Fitting a minibinder to a DUF309 protein

The binder covers a mostly helical surface on a DUF309 domain-containing protein from Gammaproteobacteria, where aromatic rings lie among polar and charged side chains. It is a 94-residue minibinder that meets this surface with its first and fourth helices. However plausible they look, all structures and outcomes here are computed, not measured.

Target sequence: MSLLLWDELAALWQSGDFRGVHDWVNERWSRTVQESPDGDADPFARFLQGLAFAALAFHFAEEQNGESAAIFVEDGLEVLSRLPPSYAGIEITPIVDALAELRERLPVTGLGLPIPPVVAGVRALRFSHGSM

Starting binder sequence: MTDRERIRRAARRVLAFLEVSADESPLEGYTRHFEDLARRALEAVDGDPEELLRVAEELEELAEEAGPVIPFRDYDVVFAARELARAIRRYARS

Predicted starting complex, target first:
Amino acid sequence: MSLLLWDELAALWQSGDFRGVHDWVNERWSRTVQESPDGDADPFARFLQGLAFAALAFHFAEEQNGESAAIFVEDGLEVLSRLPPSYAGIEITPIVDALAELRERLPVTGLGLPIPPVVAGVRALRFSHGSM
Amino acid sequence: MTDRERIRRAARRVLAFLEVSADESPLEGYTRHFEDLARRALEAVDGDPEELLRVAEELEELAEEAGPVIPFRDYDVVFAARELARAIRRYARS
């Protein structure tokens, strides 16, 4: 049983619409930053930012933009790796693992080879059992 | 990571956020200015420290002007611009 809050996110993510994930998450990130007394240091804002970074990493990888993908792989890993394995009803570890896998594949662009499809990224969104 | 590499990464992040920003942005003038400043930082980082500092000053002014009026989903550009200015100023102090 998934949280009602996350149904739209799940639909976008699992269809591979990472541009749409970024837009959906980023609007909520911006509102959280502006409304929180802690601003961009708000823990929920940091979590949303990490999801947006993961989405951009996968989006740019699909676009064969390895340079931009590498930026957001590292940004996403920095934010999400500091979270517990489950946060806000979402399993974080699978997303971290998918980013790490993408990071290892990005050097193929230095050999003139295409970046592989981001299948692990599409499958990485999982919900915690405790939220069900 | 060197300070110059940090500046290049921050500038590329600004450009990446501009690339994915909404195509109906009501603040096209601001987004083009952020793009110009990020590109100027990339051009200056290898040999023009005075231009880098001018870019940092202009980024800070632009971010302060644009922040209150830019749409929520484009606010990450303002955030990234401030991070670029901070990276430049860190480099200037070193």
């Amino acid at each position: 049983m998934s949280l009602l809050l996350w149904d739209e996110l799940a639909a976008l993510w699992q269809s591979g619409d990472f541009r749409g994930v970024h837009d959906w998450v980023n609007e909520r990130w911006s509102r959280t930053v502006q409304e929180s007394p802690d601003g961009d240091a708000d823990p929920f804002a940091r979590f949303l930012q990490g999801l947006a970074f993961a989405a951009l990493a996968f989006h740019f990888a699909e676009e064969q933009n390895g340079e931009s993908a590498a930026i957001f792989v590292e940004d996403g890993l920095e934010v999400l790796s500091r979270l517990p394995p489950s946060y806000a009803g979402i399993e974080i570890t699978p997303i971290v693992d998918a980013l790490a896998e993408l990071r290892e594949r990005l050097p193929v662009t230095g050999l003139g080879l295409p970046i592989p499809p981001v299948v692990a990224g599409v499958r990485a969104l999982r919900f915690s059992h405790g939220s069900m | 990571m060197t300070d110059r590499e940090r500046i290049r990464r921050a500038a590329r992040r600004v450009l990446a956020f501009l690339e994915v920003s909404a195509d109906e942005s009501p603040l096209e003038g601001y987004t083009r200015h952020f793009e110009d400043l990020a590109r100027r930082a990339l051009e200056a980082v290898d040999g023009d420290p005075e231009e880098l500092l001018r870019v940092a000053e202009e980024l800070e002014e632009l971010a302060e002007e644009a922040g209150p009026v830019i749409p929520f989903r484009d606010y990450d550009v303002v955030f990234a611009a401030r991070e670029l200015a901070r990276a430049i100023r860190r480099y200037a102090r070193s």

Each round edits the template, meaning the best design so far.

Binder F79, in helix 4, rests against target W29 and D40. With F79W, would the complex be more or less stable? Far more stable, by prediction, and this becomes the template. Tryptophan keeps both neighbours, reaches target Q49 and F53, and hydrogen bonds to D40. Its larger ring probably fills the site better, while supplying an NH donor that phenylalanine lacks.

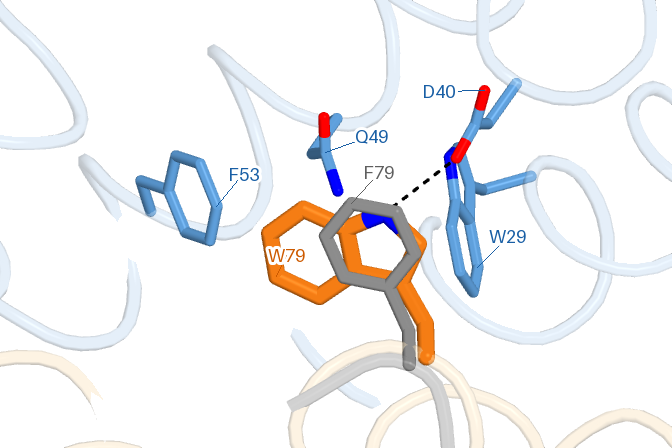
F79W near target W29, D40, Q49 and F53, with the old side chain gray, the new one orange and target residues blue. In every panel, a dashed line is a polar contact in that particular model; some don't hold up in repeat predictions, and the text doesn't count them.

Binder R9 forms a salt bridge with target D75, binder D76 hydrogen bonds to target H22 and N26, and binder A10 and R32 make no lasting contact. Are R9E, A10L, R32L and D76E favourable together? No, the prediction is strongly unfavourable. E9 puts a negative charge beside target D75, while E76 loses the hydrogen bond to N26. Repulsion is a plausible cause, though no edit is tested separately.

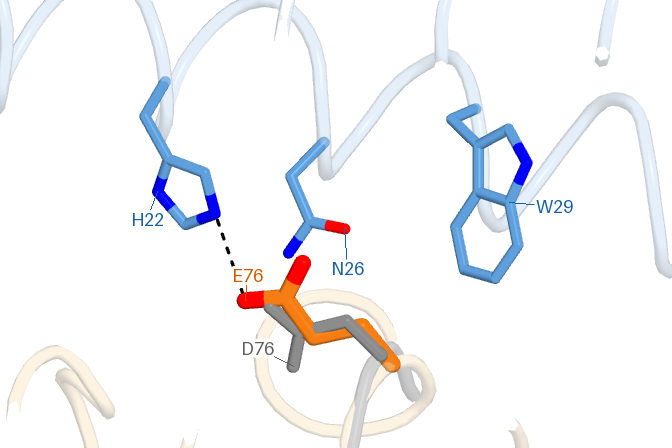
D76E beside target H22, N26 and W29.

Binder W79 lies among target W29, D40, Q49 and F53. Gain, loss or no change from W79E? A large predicted loss, so tryptophan stays. Glutamate gives up the packing and the hydrogen bond, and brings its charge close to the acidic target D40. A new salt bridge from binder D23 to target R19 apparently cannot compensate.

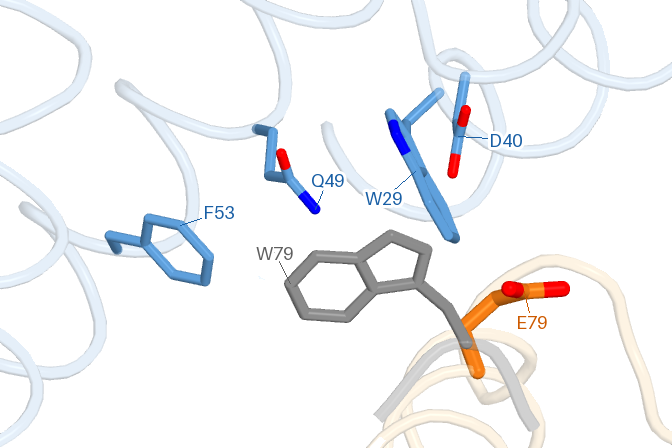
W79E among target W29, D40, Q49 and F53.

In helix 1, binder F17 touches target L56 and F72. With F17Y, would the binder hold on more firmly? No, the expected grip is about the same, and the template stands. Tyrosine meets the same residues, suggesting that the ring does the work and the hydroxyl adds little.

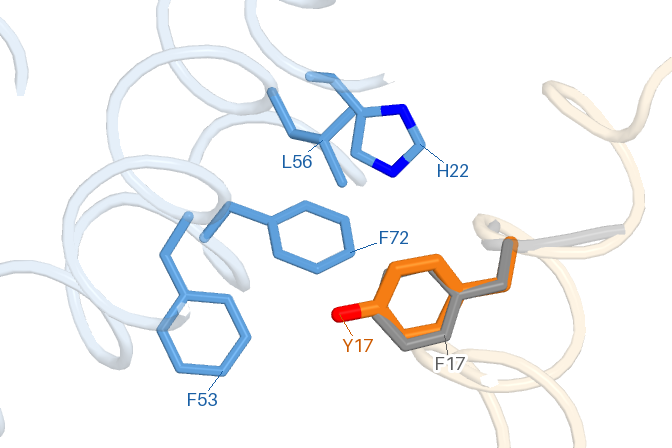
F17Y with target H22, F53, L56 and F72.

The binder's own F72, in helix 4, lies across target E27, S30, R31 and Q34, with a backbone hydrogen bond to S30. Would F72L make the complex more or less stable? About equally stable, as modelled, so it is set aside. Leucine loses Q34 but keeps the rest, so this polar patch seems not to need an aromatic ring.

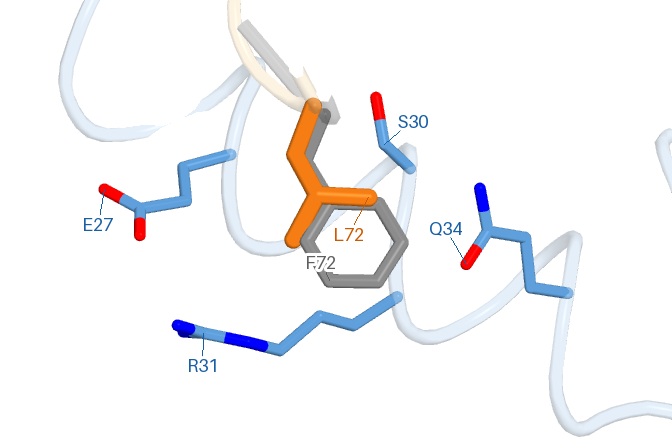
F72L against target E27, S30, R31 and Q34.

Binder R9 pairs with target D75, loop residue S21 grazes target R19, and binder F17 and F72 sit as just described. Is combining R9H, F17Y, S21L and F72L favourable? Yes, predicted binding improves, and all four edits enter the template. H9 packs against target I71 and D75 and hydrogen bonds to D75, while L21 still only grazes R19. Elsewhere, binder E19 gains a hydrogen bond to target N65, and binder R86 a salt bridge to target D40. Since F17Y and F72L are each neutral alone, histidine's fit is a tempting explanation, but the credit belongs to the combination.

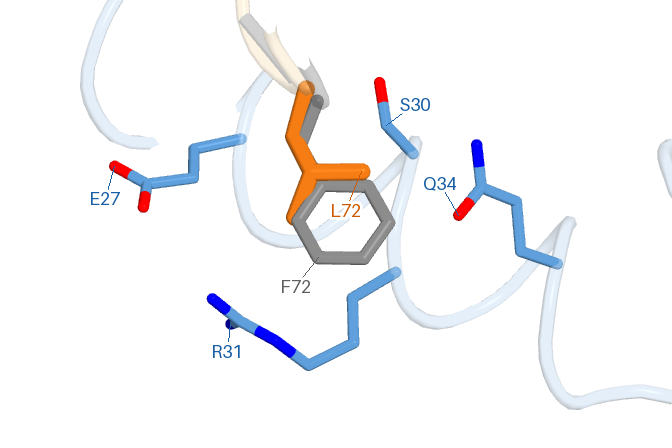
The F72L edit of this round, with target E27, S30, R31 and Q34.

Binder E19, in helix 1, now leans on target F60 and hydrogen bonds to N65. Gain, loss or no change from E19D? No real change is predicted, and E19 stays. The shorter aspartate scarcely reaches either partner, which suggests that these contacts contribute little.

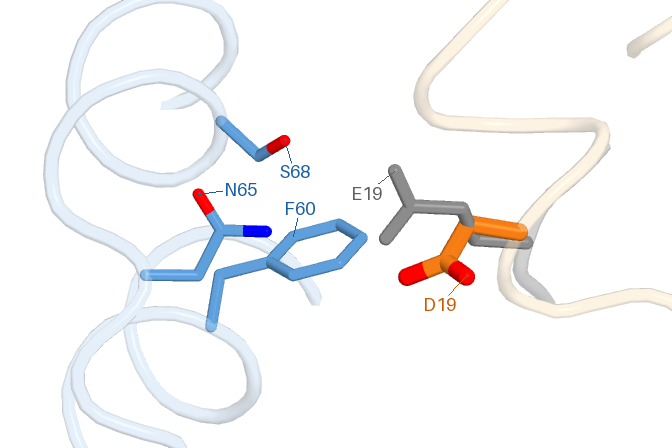
E19D near target F60, N65 and S68.

Beyond E19, binder loop residues L21 and A22 brush target R19. In helix 4, R73 touches target E27 and makes a backbone hydrogen bond to N26. Would E19Q, L21V, A22G and R73K tighten the hold? No, it is computed to be about as firm, leaving the template unchanged. Q19 keeps glutamate's partners and adds a hydrogen bond to target S68, the loop remains marginal, and K73 trades target E27 for D23. The backbone bond survives, perhaps explaining the tolerance.

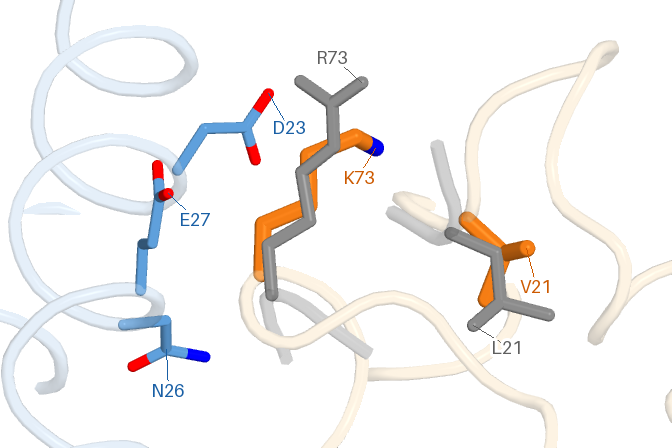
R73K and L21V, with target D23, N26 and E27.

Binder R12, in helix 1, forms a salt bridge with target E67 and touches I71. If R12N went in, would the complex be more or less stable? About equally stable in the prediction, so R12 remains. Asparagine keeps I71 and loses the bridge. A surface charge pair often earns little because water solvates both partners well, and that may apply here.

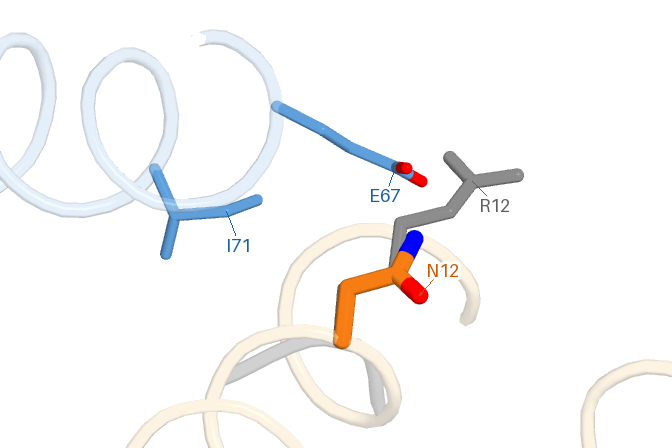
R12N beside target E67 and I71.

Binder D3 and P68 have no steady partners, Y17 touches target L56 and F72, and L72 rests on target E27, S30 and R31. Do D3E, Y17F, P68E and L72Q favour binding? They are predicted to be neutral and are not kept. Neither new glutamate engages the target, and F17 keeps the ring contacts. Q72 retains the backbone bond to target S30 and exchanges E27 packing for a hydrogen bond to Q34, plausibly an even trade.

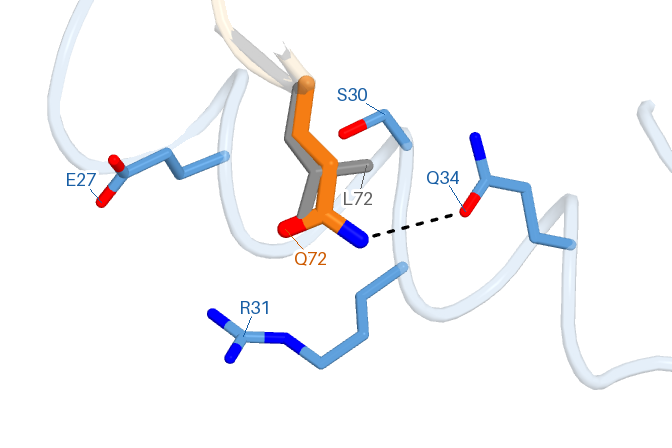
L72Q with target E27, S30, R31 and Q34.

Along helix 4, binder Y75 and D76 touch target W29, D76 also hydrogen bonds to target H22 and N26, and R86 pairs with target D40. Binder L21 skims target R19. Gain, loss or no change from L21Q, Y75T, D76S and R86N? No appreciable change is computed, and the template holds. T75 hydrogen bonds to target S30, S76 keeps the bond to N26, Q21 stays peripheral and N86 loses contact. Either the lost interactions are dispensable or the new bond offsets them.

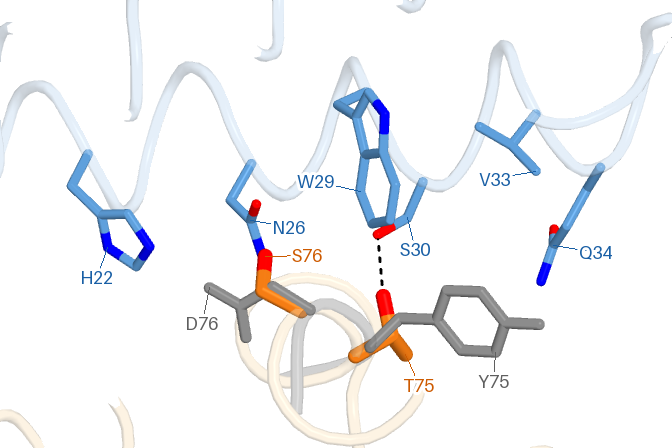
D76S and Y75T among target H22, N26, W29, S30, V33 and Q34.

Binder A16, in helix 1, sits against target F60 and F72. With A16Q, would the binder hold on more firmly? No, less firmly, according to the prediction. Glutamine hydrogen bonds to target S68 and still touches F72, but loses F60, and binder E19 loses its bond to target N65. A small nonpolar side chain probably suits these aromatic neighbours better than a long polar one.

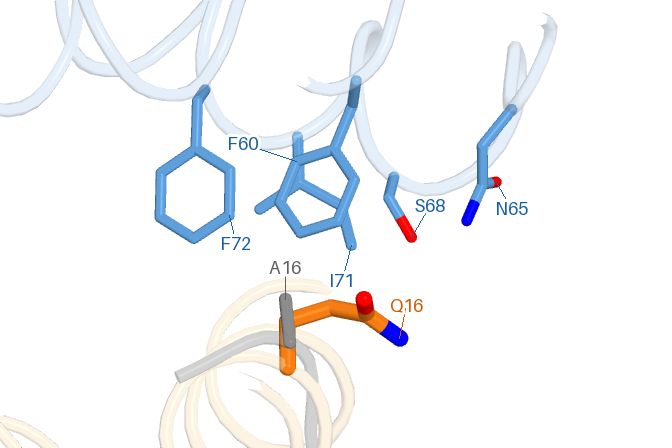
A16Q near target F60, N65, S68, I71 and F72.

Binder H9 bonds to target D75, R73 to N26 through the backbone, D76 to H22 and N26, and W79 to D40. Would H9D, R73E, D76K and W79E leave the complex more or less stable? Far less stable, by prediction. The variant has no reliable modelled placement, so its contacts cannot be read. W79E is already very damaging alone, and aspartate at binder position 9 may add repulsion from target D75.

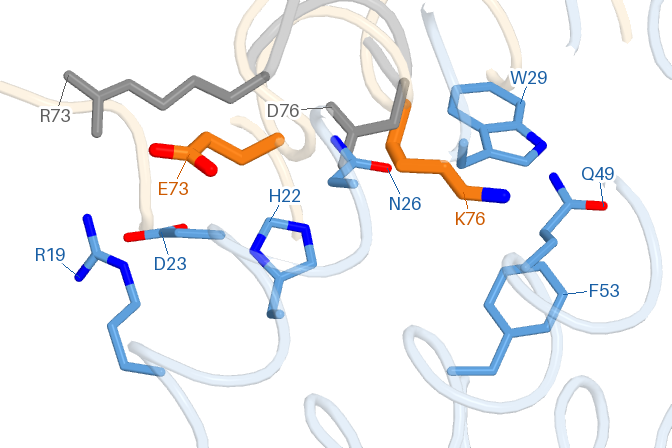
R73E and D76K laid onto the template's pose, with target R19, H22, D23, N26, W29, Q49 and F53.

Binder L72 contacts target E27, S30 and R31. Is L72N a favourable change? It is predicted to neither help nor harm, so leucine stays. Asparagine loses R31 but adds hydrogen bonds to target S30 and Q34. The backbone bond to S30 persists again, and may matter more than the side chain's identity.

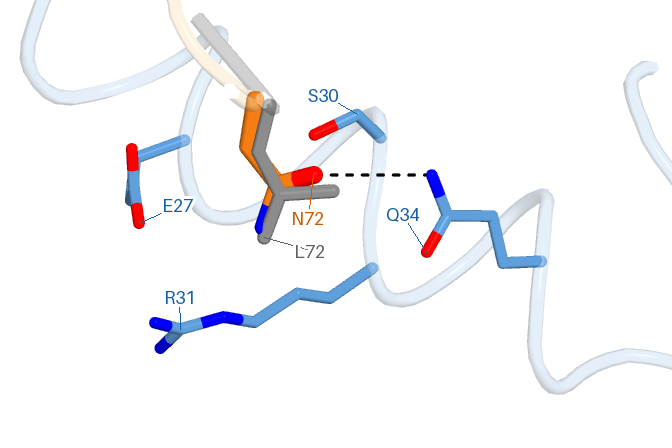
L72N beside target E27, S30, R31 and Q34.

Binder R13, in helix 1, lies over target I71 and F72 and forms a salt bridge with D75. Binder L21 and A22 skirt target R19, and R73 meets target N26 and E27. Gain, loss or no change from R13W, L21P, A22Q and R73Q? A large predicted loss. The binder shifts, W13 replaces the salt bridge with a hydrogen bond and leaves target F72, and binder H9 loses its contacts. P21 settles against target R19, Q22 has no steady partner, and Q73 touches target H22 without the backbone bond to N26. Bulky tryptophan may displace helix 1, but the other edits could share the blame.

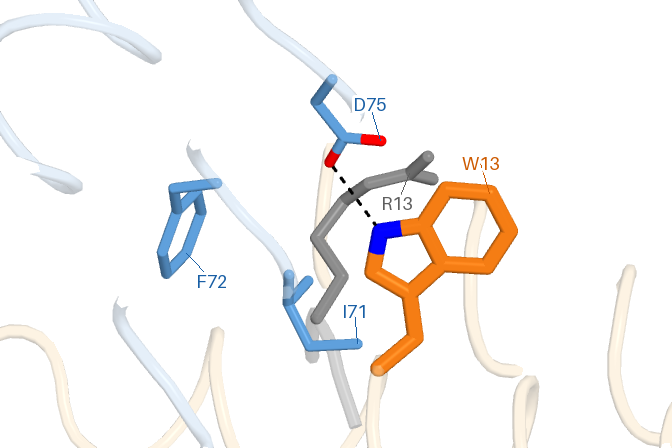
R13W with target I71, F72 and D75.

Binder Y75 rests on target W29. Would Y75V give a firmer hold? No, the modelled hold is much as before, and tyrosine is retained. Valine still reaches W29, so a modest nonpolar contact appears to serve as well as a ring.

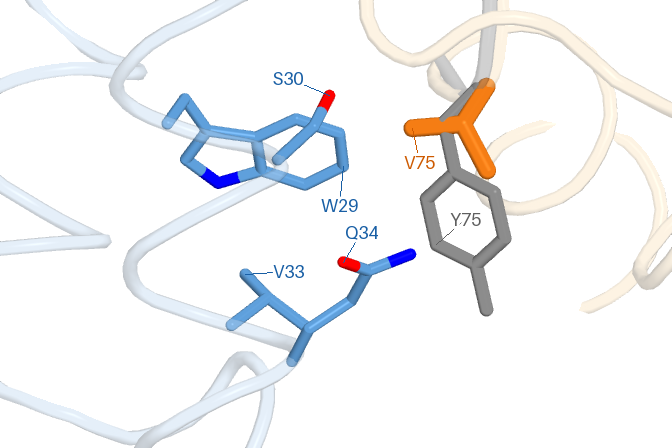
Y75V near target W29, S30, V33 and Q34.

Binder Y17 touches target L56 and F72, L72 lies by target S30, D76 hydrogen bonds to target H22 and N26, and A80 has no lasting contact. With Y17F, L72F, D76F and A80E, is the complex more or less stable? Less stable, as computed. F76 loses those hydrogen bonds and packs against target N26, W29, Q49 and F53. Binder F17 now meets target H22 instead, binder F72 stays by S30, and E80 finds no steady partner. Phenylalanine is tolerated at positions 17 and 72 in earlier rounds, so suspicion falls on D76F or A80E, though neither is isolated.

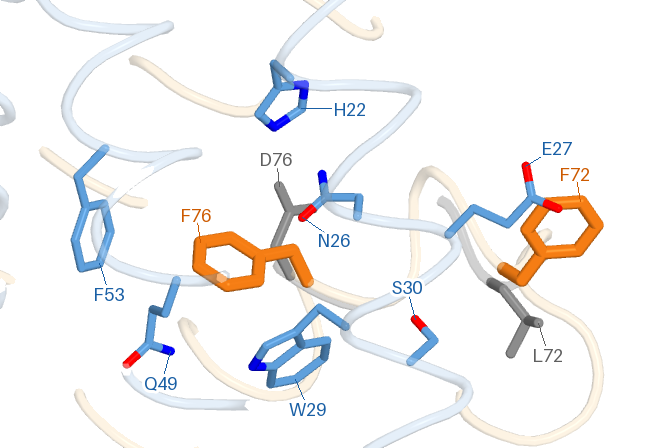
L72F and D76F among target H22, N26, E27, W29, S30, Q49 and F53.

The best design overall is the template from the sixth round, carrying R9H, F17Y, S21L, F72L and F79W. It is predicted to bind far better than the start, with a confidently modelled interface.

Final binder sequence: MTDRERIRHAARRVLAYLEVLADESPLEGYTRHFEDLARRALEAVDGDPEELLRVAEELEELAEEAGPVIPLRDYDVVWAARELARAIRRYARS

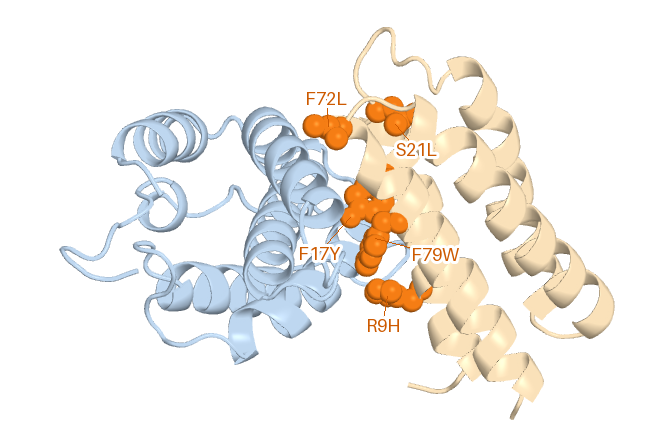
The whole final complex, with the target pale blue, the binder pale orange and side chains that differ from the start as orange spheres.

The predictions most clearly favour tryptophan at binder position 79, spanning target W29, Q49 and F53 and hydrogen bonding to D40. On helix 1 they favour a small A16 against target F60 and F72, and accept either phenylalanine or tyrosine at 17. Binder V20 also covers target L56 and F60, though it is never varied. Evidence from combined edits, and thus less certain, supports H9 and R13 facing target D75, and a short hydrogen-bonding aspartate or serine at 76 facing target N26.

Binder positions 12, 19, 72 and 75 are forgiving, and extra hydrogen bonds at the last three bring no evident predicted gain. The predictions discourage an acid at 79 beside target D40 and a long polar side chain at 16. More tentatively, they also warn against an acid at 9 beside target D75 and bulky aromatic rings at 13 or 76.